Designing a minibinder for the tail completion protein

Target, the tail completion protein: MASLYDELKDRVRLAARTLALPLGWEGEPFVPPHASHLRARIVLEGQRAATLGANGLTKLDGHIEIRIVVKAGEDSLASTLAGQVARYFPRGDDIRFDSGVATITTPRKSAPSCDGKCTEAVVNVGFYAFQA

Starting binder: HSSTPAEQAEYDYLLIRLMASQYRRSEIKDGIREVYARDGGLSPASRRRLADLRRRLAEVERKIRETRRQIAAYQ

Co-folded model of the target and the binder:
Amino acid sequence: MASLYDELKDRVRLAARTLALPLGWEGEPFVPPHASHLRARIVLEGQRAATLGANGLTKLDGHIEIRIVVKAGEDSLASTLAGQVARYFPRGDDIRFDSGVATITTPRKSAPSCDGKCTEAVVNVGFYAFQA
Amino acid sequence: HSSTPAEQAEYDYLLIRLMASQYRRSEIKDGIREVYARDGGLSPASRRRLADLRRRLAEVERKIRETRRQIAAYQ
């Protein structure tokens, strides 16, 4: 059983592999291909001790940011891929890890935007976790 | 408790899931109370927030029931 971070990364990897999209993690070496691809990072927003009768549990809050990068002007493709990626993170889904459980909140999708080189959509997957 | 390490690990996981879900339920109930305290729950924004909170409450209540059923299998 792996850590929270590893289990969340594995879910993103599953999505990328199934959709046949190269995946680059923030902070790791990655040469962007000329083809469609994903960029991802996991952000921990806070943690605190749970207080109502749950001695020893820590509550964590965070999100997974998944950027879908396609050719400039391919807005429909970006939107379609964002919808497909979001299906791997259904609201209420539990992700078990070595010391607890994470639960997916609502994934949020951005409209595609273009920077002149690429068109990008973002899937922002919220989660909370409880760990012993 | 379970007599094997795998059974014990599953039981421990279920206990964590139950506690986490009960804590989450309390947070959602507090959120509902806060919306009512703020403006009586009557504005369009408050109505949308309440609908979301009630939906999340139903989800967590289902999770609590299922988790209790799974725990009962070890007793």
């Amino acid at each position: 059983m792996a850590s929270l971070y590893d289990e969340l990364k594995d879910r993103v990897r599953l999505a990328a592999r199934t959709l046949a999209l190269p995946l680059g993690w923030e902070g790791e070496p990655f040469v962007p291909p000329h083809a469609s691809h994903l960029r991802a990072r996991i952000v921990l927003e806070g943690q605190r001790a749970a207080t109502l009768g749950a001695n020893g549990l820590t509550k964590l809050d965070g999100h997974i940011e998944i950027r879908i990068v396609v050719k400039a002007g391919e807005d429909s493709l970006a939107s379609t891929l964002a919808g497909q990626v979001a299906r791997y993170f259904p609201r209420g889904d539990d992700i078990r890890f070595d010391s607890g459980v994470a639960t997916i909140t609502t994934p949020r999708k951005s409209a595609p935007s273009c920077d002149g080189k690429c068109t990008e959509a973002v899937v922002n997957v919220g989660f909370y976790a409880f760990q012993a | 408790h379970s007599s094997t390490p795998a059974e014990q690990a599953e039981y421990d996981y279920l206990l964590i899931r139950l506690m986490a879900s009960q804590y989450r339920r309390s947070e959602i109930k507090d959120g509902i109370r806060e919306v009512y305290a703020r403006d009586g729950g009557l504005s369009p924004a408050s109505r949308r927030r309440l609908a979301d909170l009630r939906r999340r409450l139903a989800e967590v209540e289902r999770k609590i029931r299922e988790t209790r059923r799974q725990i009962a299998a070890y007793q």

All structures and outcomes described here are computed predictions about the binding interface, and none has been measured.

1. Problem: The binder's Tyr13 rests against target Arg96 and Val101, while its Arg17 grazes target Asp94 and Val101. What happens with methionine in place of Tyr13 and glycine in place of Arg17, both in the first helix? Solution: The mutant ranks far lower than the starting design, which is retained. It cannot be placed on the target with confidence. Losing the aromatic ring and loosening the helix with glycine could both contribute.

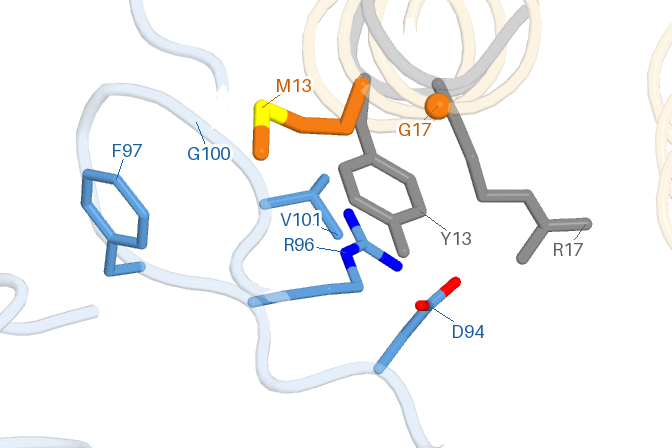
Methionine in place of Tyr13 and glycine in place of Arg17, with old side chains gray, new ones orange, and target residues, including Asp94, Arg96 and Val101, blue. Each close-up shows one of several predicted models, with close polar atoms joined by dashes; some don't hold up in repeat predictions, and the text doesn't count them.

2. Problem: Arg56, in the binder's second helix, hydrogen-bonds to target Thr106 and lies near target Arg91. How does glutamine in place of Arg56 fare? Solution: It ranks higher and becomes the best design so far. Gln56 makes no lasting contact, and binder Met19 loses touch with target Ala54. Relief of the repulsion between two positive arginines probably outweighs these losses.

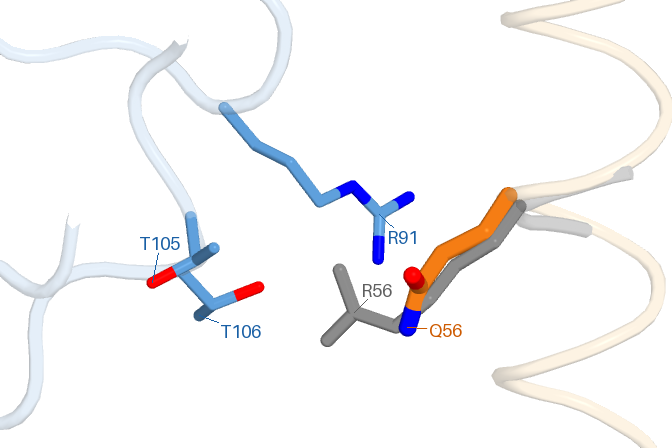
Glutamine in place of Arg56, with target Arg91, Thr105 and Thr106.

3. Problem: Further along that helix, Lys63 lies against target Asp94, forms a salt bridge with it and hydrogen-bonds to the backbone of target Gly92. What does arginine in place of Lys63 do? Solution: The change is predicted to impair binding severely, so lysine stays. Arginine keeps both polar links but no longer nestles against Asp94. Binder Tyr13 and Ile16 gain contacts, while binder Asp52 loses its salt bridge to target Arg91. The broader charged group may fit poorly, though the contacts hardly explain so large a drop.

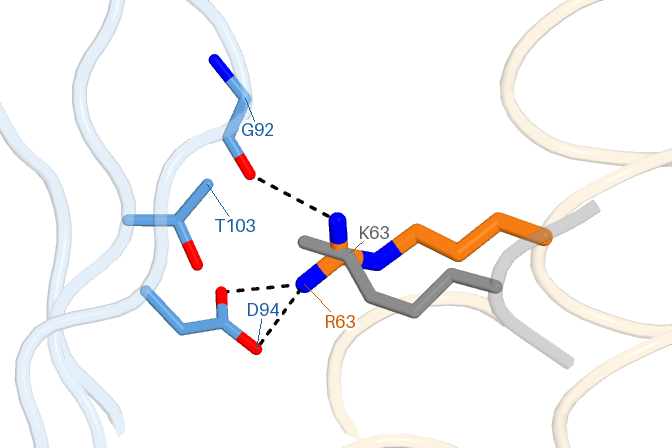
Arginine in place of Lys63, with target Gly92, Asp94 and Thr103.

4. Problem: Ile16, in the binder's first helix, touches target Leu57. What is the effect of leucine in place of Ile16? Solution: This change is predicted to be helpful and is carried forward. Leu16 keeps the Leu57 contact and also reaches target Gly100, suggesting that its different branching suits this nonpolar patch in the current setting.

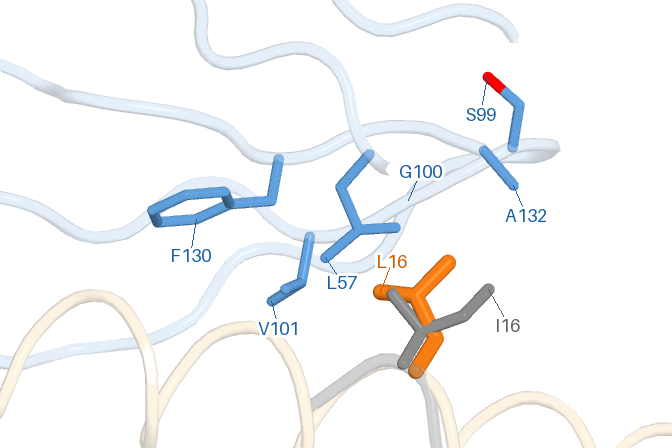
Leucine in place of Ile16, with target Leu57, Gly100, Val101 and Phe130.

5. Problem: Binder Met19, a turn away, also leans on target Leu57. How does valine in place of Met19 compare? Solution: The mutant ranks lower and is set aside. Val19 still meets Leu57, but the salt bridge from binder Asp52 to target Arg91 disappears. Alongside Leu16, the shorter side chain may seat the binder less well.

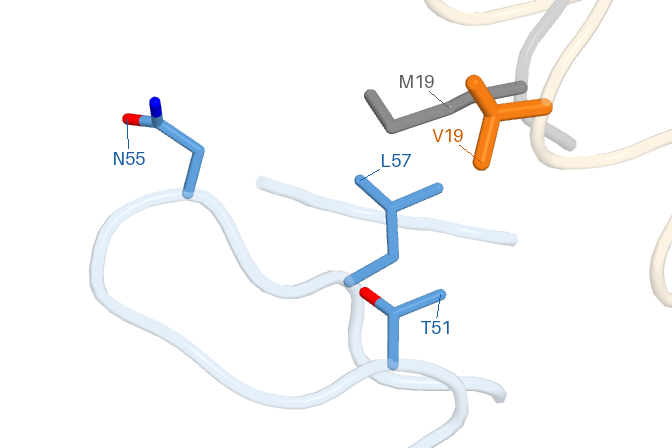
Valine in place of Met19, with target Thr51, Asn55 and Leu57.

6. Problem: Binder Arg17 only brushes target Asp94. What comes of serine in place of Arg17? Solution: It is predicted to be very harmful, and arginine remains. Serine brushes Asp94 too, so the contacts do not explain the result. Arginine may offer longer-range attraction to that acidic residue, or better support for the helix.

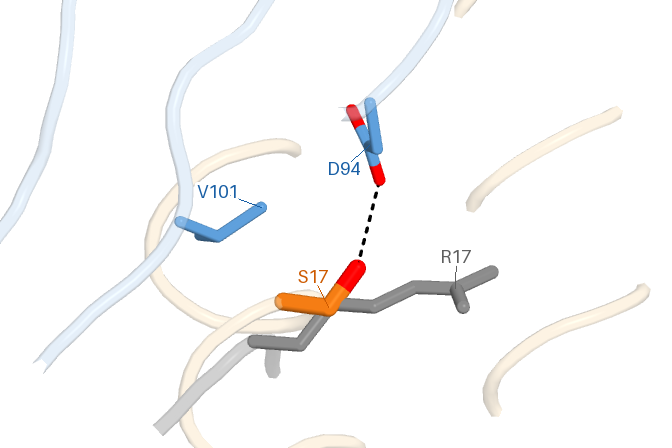
Serine in place of Arg17, with target Asp94 and Val101.

7. Problem: Ser2 lies in the binder's opening loop and has no regular partner on the target. What does proline in place of Ser2 do? Solution: The ranking hardly moves, and the best design so far stands. Proline also stays clear of the target, so stiffening this loop probably matters little.

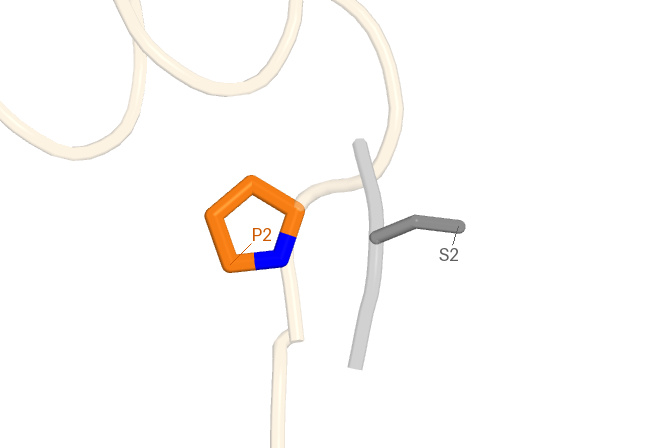
Proline in place of Ser2, with the earlier binder overlaid on the new pose.

8. Problem: Binder Leu16 contacts target Leu57 and Gly100, and binder Met19 shares Leu57. What happens with isoleucine in place of Leu16 and valine in place of Met19? Solution: The pair is predicted to improve binding, and both are kept. The binder shifts, with Ile16 adding target Val101 and Phe130, and Val19 adding target Ala54 and Phe130. Binder Tyr23 trades target Ala50 for Lys59 and Tyr128, while binder Arg24 leaves those two. Since valine ranks lower beside Leu16, and leucine beats isoleucine beside Met19, these positions appear to fit as a unit.

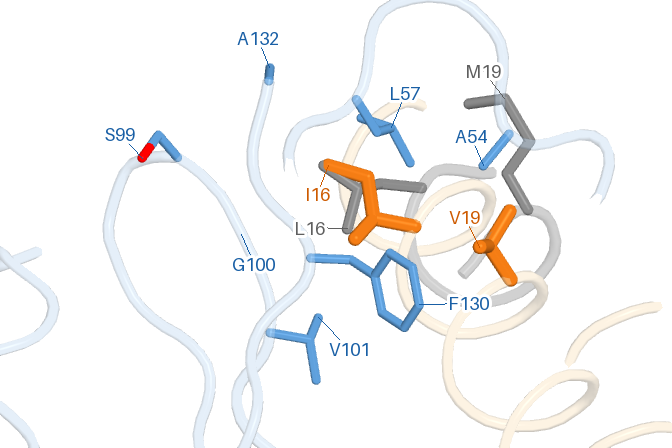
Isoleucine in place of Leu16 and valine in place of Met19, with target Ala54, Leu57, Gly100, Val101 and Phe130.

9. Problem: Glu34, in the binder's first helix, makes no consistent contact with the target. What follows from arginine in place of Glu34? Solution: The charge reversal is predicted to be harmless but brings no gain and is not adopted. Arg34 finds no partner either, which likely explains the indifference.

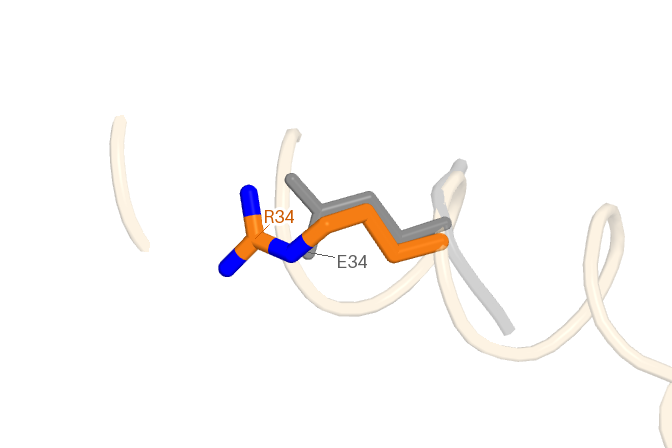
Arginine in place of Glu34, with no target residue near enough to show.

10. Problem: The ring of binder Tyr13 lies against target Arg96 and Val101. How does glutamine in place of Tyr13 fare? Solution: It ranks much lower, so tyrosine stays. Gln13 hydrogen-bonds to the target backbone at Phe97 and Gly100 but gives up the ring's contacts. Those bonds apparently cannot replace a broad surface covering valine and the long arginine side chain.

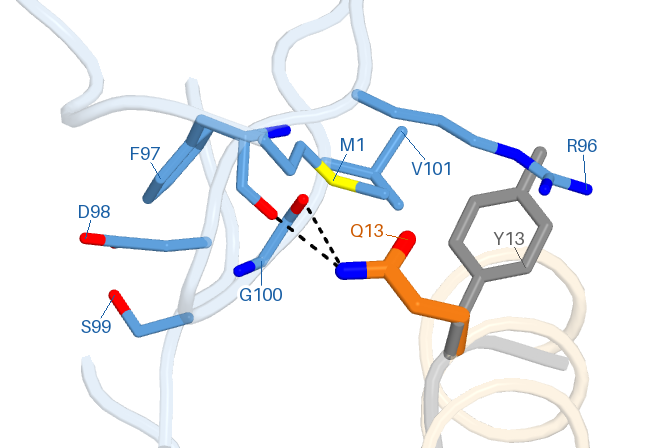
Glutamine in place of Tyr13, with target Arg96, Phe97, Gly100 and Val101.

11. Problem: Neither Thr4 in the binder's opening loop nor Ala37 in its first helix reliably touches the target. What about serine in place of Thr4 and glutamate in place of Ala37? Solution: The mutant ranks about level with the best design so far and is not taken up. Both new residues remain outside the interface, where they presumably have little influence.

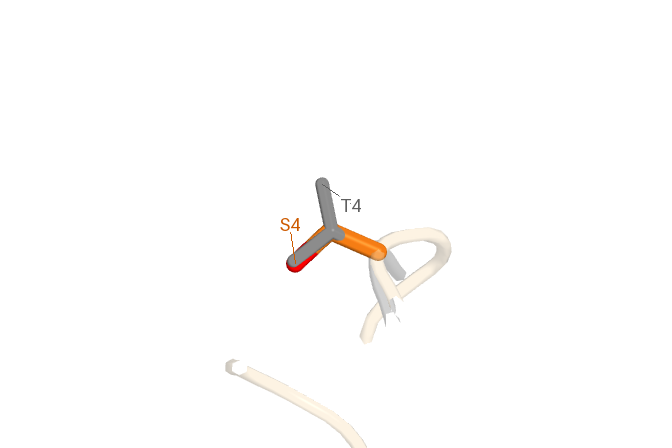
Serine in place of Thr4, with no target residue in range.

12. Problem: Binder Ser2, Thr4 and, in the first helix, Glu27 currently lack stable target contacts. What happens with proline in place of Ser2, serine in place of Thr4 and glutamine in place of Glu27? Solution: Together they rank higher, and all three are carried forward. None gains a lasting contact, so the cause is unclear. The loop changes make little difference in earlier mutants, which hints at removal of the charge at position 27, but no mutant isolates it.

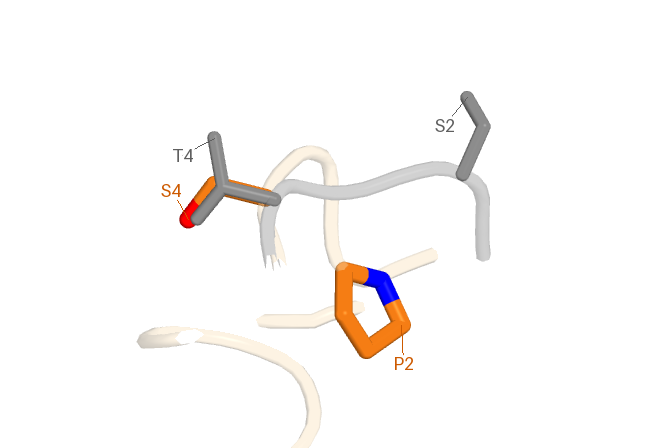
Proline in place of Ser2 and serine in place of Thr4, with the earlier binder overlaid on the new pose.

13. Problem: Binder Arg17 now skims target Asp94 and Val101. What is the effect of tryptophan in place of Arg17? Solution: Binding is predicted to be greatly impaired, and the change is dropped. Trp17 presses against both residues, but binder Ile16 loses Val101. Crowding may contribute, although small serine also fares badly here, which points to the loss of something arginine supplies, perhaps its charge.

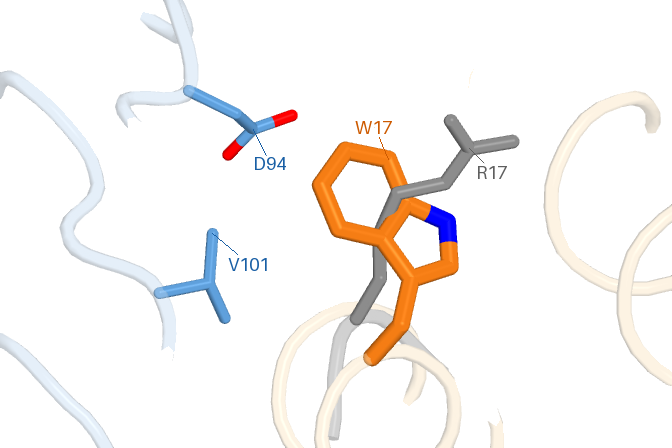
Tryptophan in place of Arg17, with target Asp94 and Val101.

14. Problem: Binder Tyr23 sits against target Lys59, Tyr128 and Phe130 and hydrogen-bonds to the lysine. How does valine in place of Tyr23 compare? Solution: This mutant ranks far lower, leaving tyrosine in place. Val23 keeps only Phe130, and the binder shifts. Some contacts form elsewhere, but its Ile16 and Val19 lose part of their hold. Tyrosine's long ring and hydroxyl probably anchor this stretch of helix.

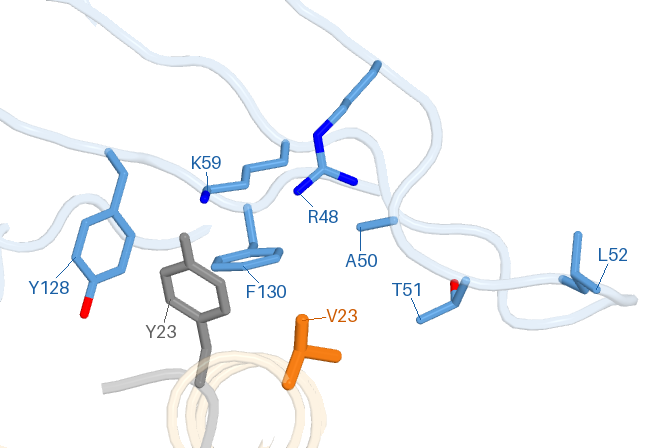
Valine in place of Tyr23, with target residues including Lys59, Tyr128 and Phe130.

15. Problem: Next along the helix, binder Arg24 touches target Gly92 and sits near the positive charge of target Arg91. What does leucine in place of Arg24 do? Solution: It is predicted to be roughly neutral and is not kept. Leu24 retains Gly92. Around target Arg91, binder Arg55 withdraws and Gln56 gains a hydrogen bond, but binder Arg49 approaches and Asp52 loses its salt bridge. Binder Ala20 also leaves target Phe130. The gains and losses may cancel.

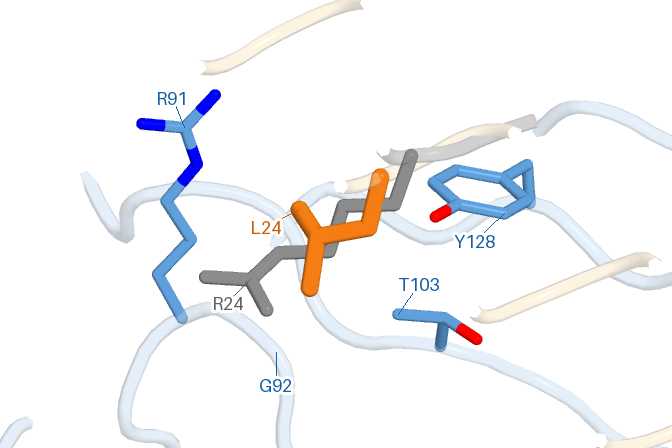
Leucine in place of Arg24, with target Arg91, Gly92, Thr103 and Tyr128.

16. Problem: Binder Val19 meets target Ala54, Leu57 and Phe130, binder Tyr23 engages target Lys59, Tyr128 and Phe130, and Ser26 on the same helix has no fixed partner. What comes of arginine in place of Val19, isoleucine in place of Tyr23 and glutamine in place of Ser26? Solution: The combination is predicted to be highly harmful and is discarded. Arg19 keeps only Leu57, Ile23 touches target Ala50, Leu57 and Phe130, and Gln26 stays free. Binder Gln27 takes over hydrogen bonding to Lys59, but binder Ile16 loses target Leu57, Gly100 and Val101. Disrupted nonpolar packing is a likely cause, though no single change can be blamed.

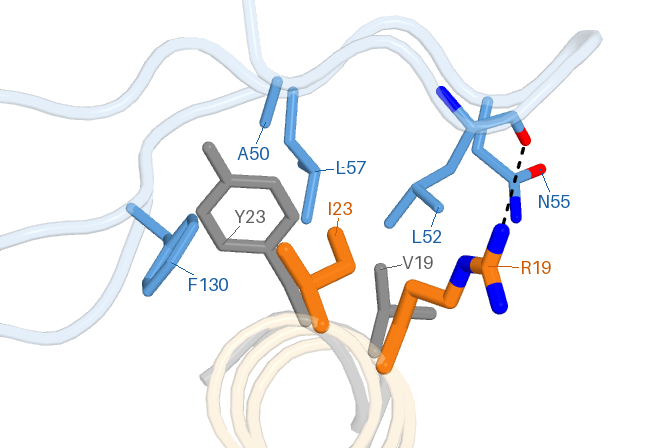
Isoleucine in place of Tyr23 and arginine in place of Val19, with the earlier binder overlaid on the new pose beside target Ala50, Leu57 and Phe130.

17. Problem: Binder Gln56 now rests against target Arg91. How does lysine in place of Gln56 fare? Solution: It ranks lower, so glutamine stays. Lys56 holds no lasting contact, and binder Val19 loses target Ala54. Both lysine and arginine trail glutamine here, consistent with repulsion from Arg91.

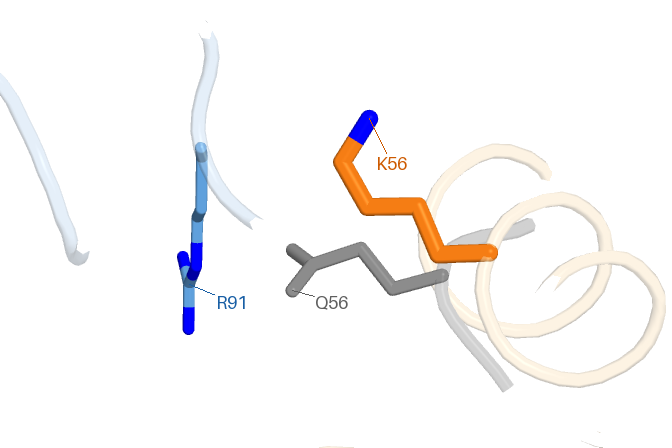
Lysine in place of Gln56, with target Arg91.

18. Problem: Ala20, in the binder's first helix, touches target Phe130. What happens with isoleucine in place of Ala20? Solution: The change is predicted to impair binding sharply, and alanine is retained. Ile20 reaches target Val101, Ala102, Thr103, Tyr128 and Ala129 as well as Phe130. These extra contacts probably reflect crowding where the helix lies close to the target's strands.

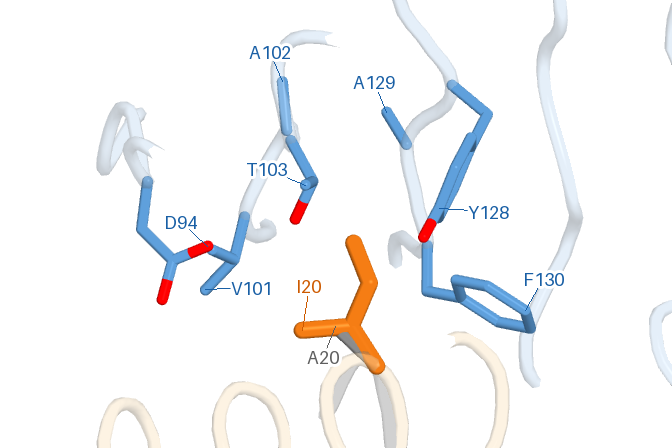
Isoleucine in place of Ala20, with target residues including Val101, Thr103, Tyr128 and Phe130.

19. Problem: In the binder's first helix, Ala9 hydrogen-bonds through its backbone to target Arg96, Val19 contacts target Ala54, Leu57 and Phe130, and Glu34 has no target partner. What about lysine in place of Ala9, alanine in place of Val19 and arginine in place of Glu34? Solution: The mutant ranks much lower and is not adopted. Lys9 keeps the backbone bond and Arg34 stays free, but Ala19 only grazes Leu57. Binder Ile16 and Arg24 lose target Val101 and Gly92, respectively. Lost packing at position 19 is a plausible cause, though Lys9 near the positive Arg96 could also contribute.

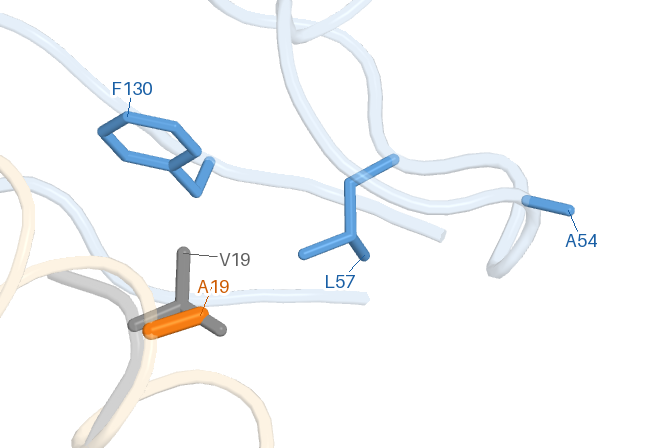
Alanine in place of Val19, with target Ala54, Leu57 and Phe130.

The best design overall is mutant 12, which ranks far higher than the start and has a confidently predicted interface. It carries proline in place of Ser2, serine in place of Thr4, valine in place of Met19, glutamine in place of Glu27 and glutamine in place of Arg56.

Its sequence: HPSSPAEQAEYDYLLIRLVASQYRRSQIKDGIREVYARDGGLSPASRRRLADLRRQLAEVERKIRETRRQIAAYQ

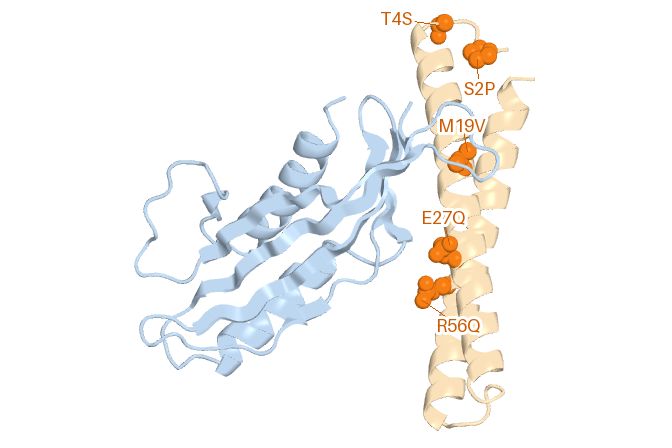
The whole final complex, with the target pale blue, the binder pale orange and side chains that differ from the start as orange spheres.

The predictions favor a first helix that lays a closely fitted, largely nonpolar face on target Leu57, Val101 and Phe130. On the binder, this means tyrosines at 13 and 23, branched Ile16 and Val19 chosen together, and a small alanine at 20. Arg17 is also preferred despite its light contact. Around this face, the best design pairs binder Glu10, Asp52 and Lys63 with target Arg96, Arg91 and Asp94, respectively, and puts neutral Gln56 beside Arg91. Binder positions 2, 4, 34 and 37 appear tolerant.

The predictions argue against removing either tyrosine ring, replacing Arg17, adding bulk at 20, placing a positive charge at 56, or using arginine in place of Lys63.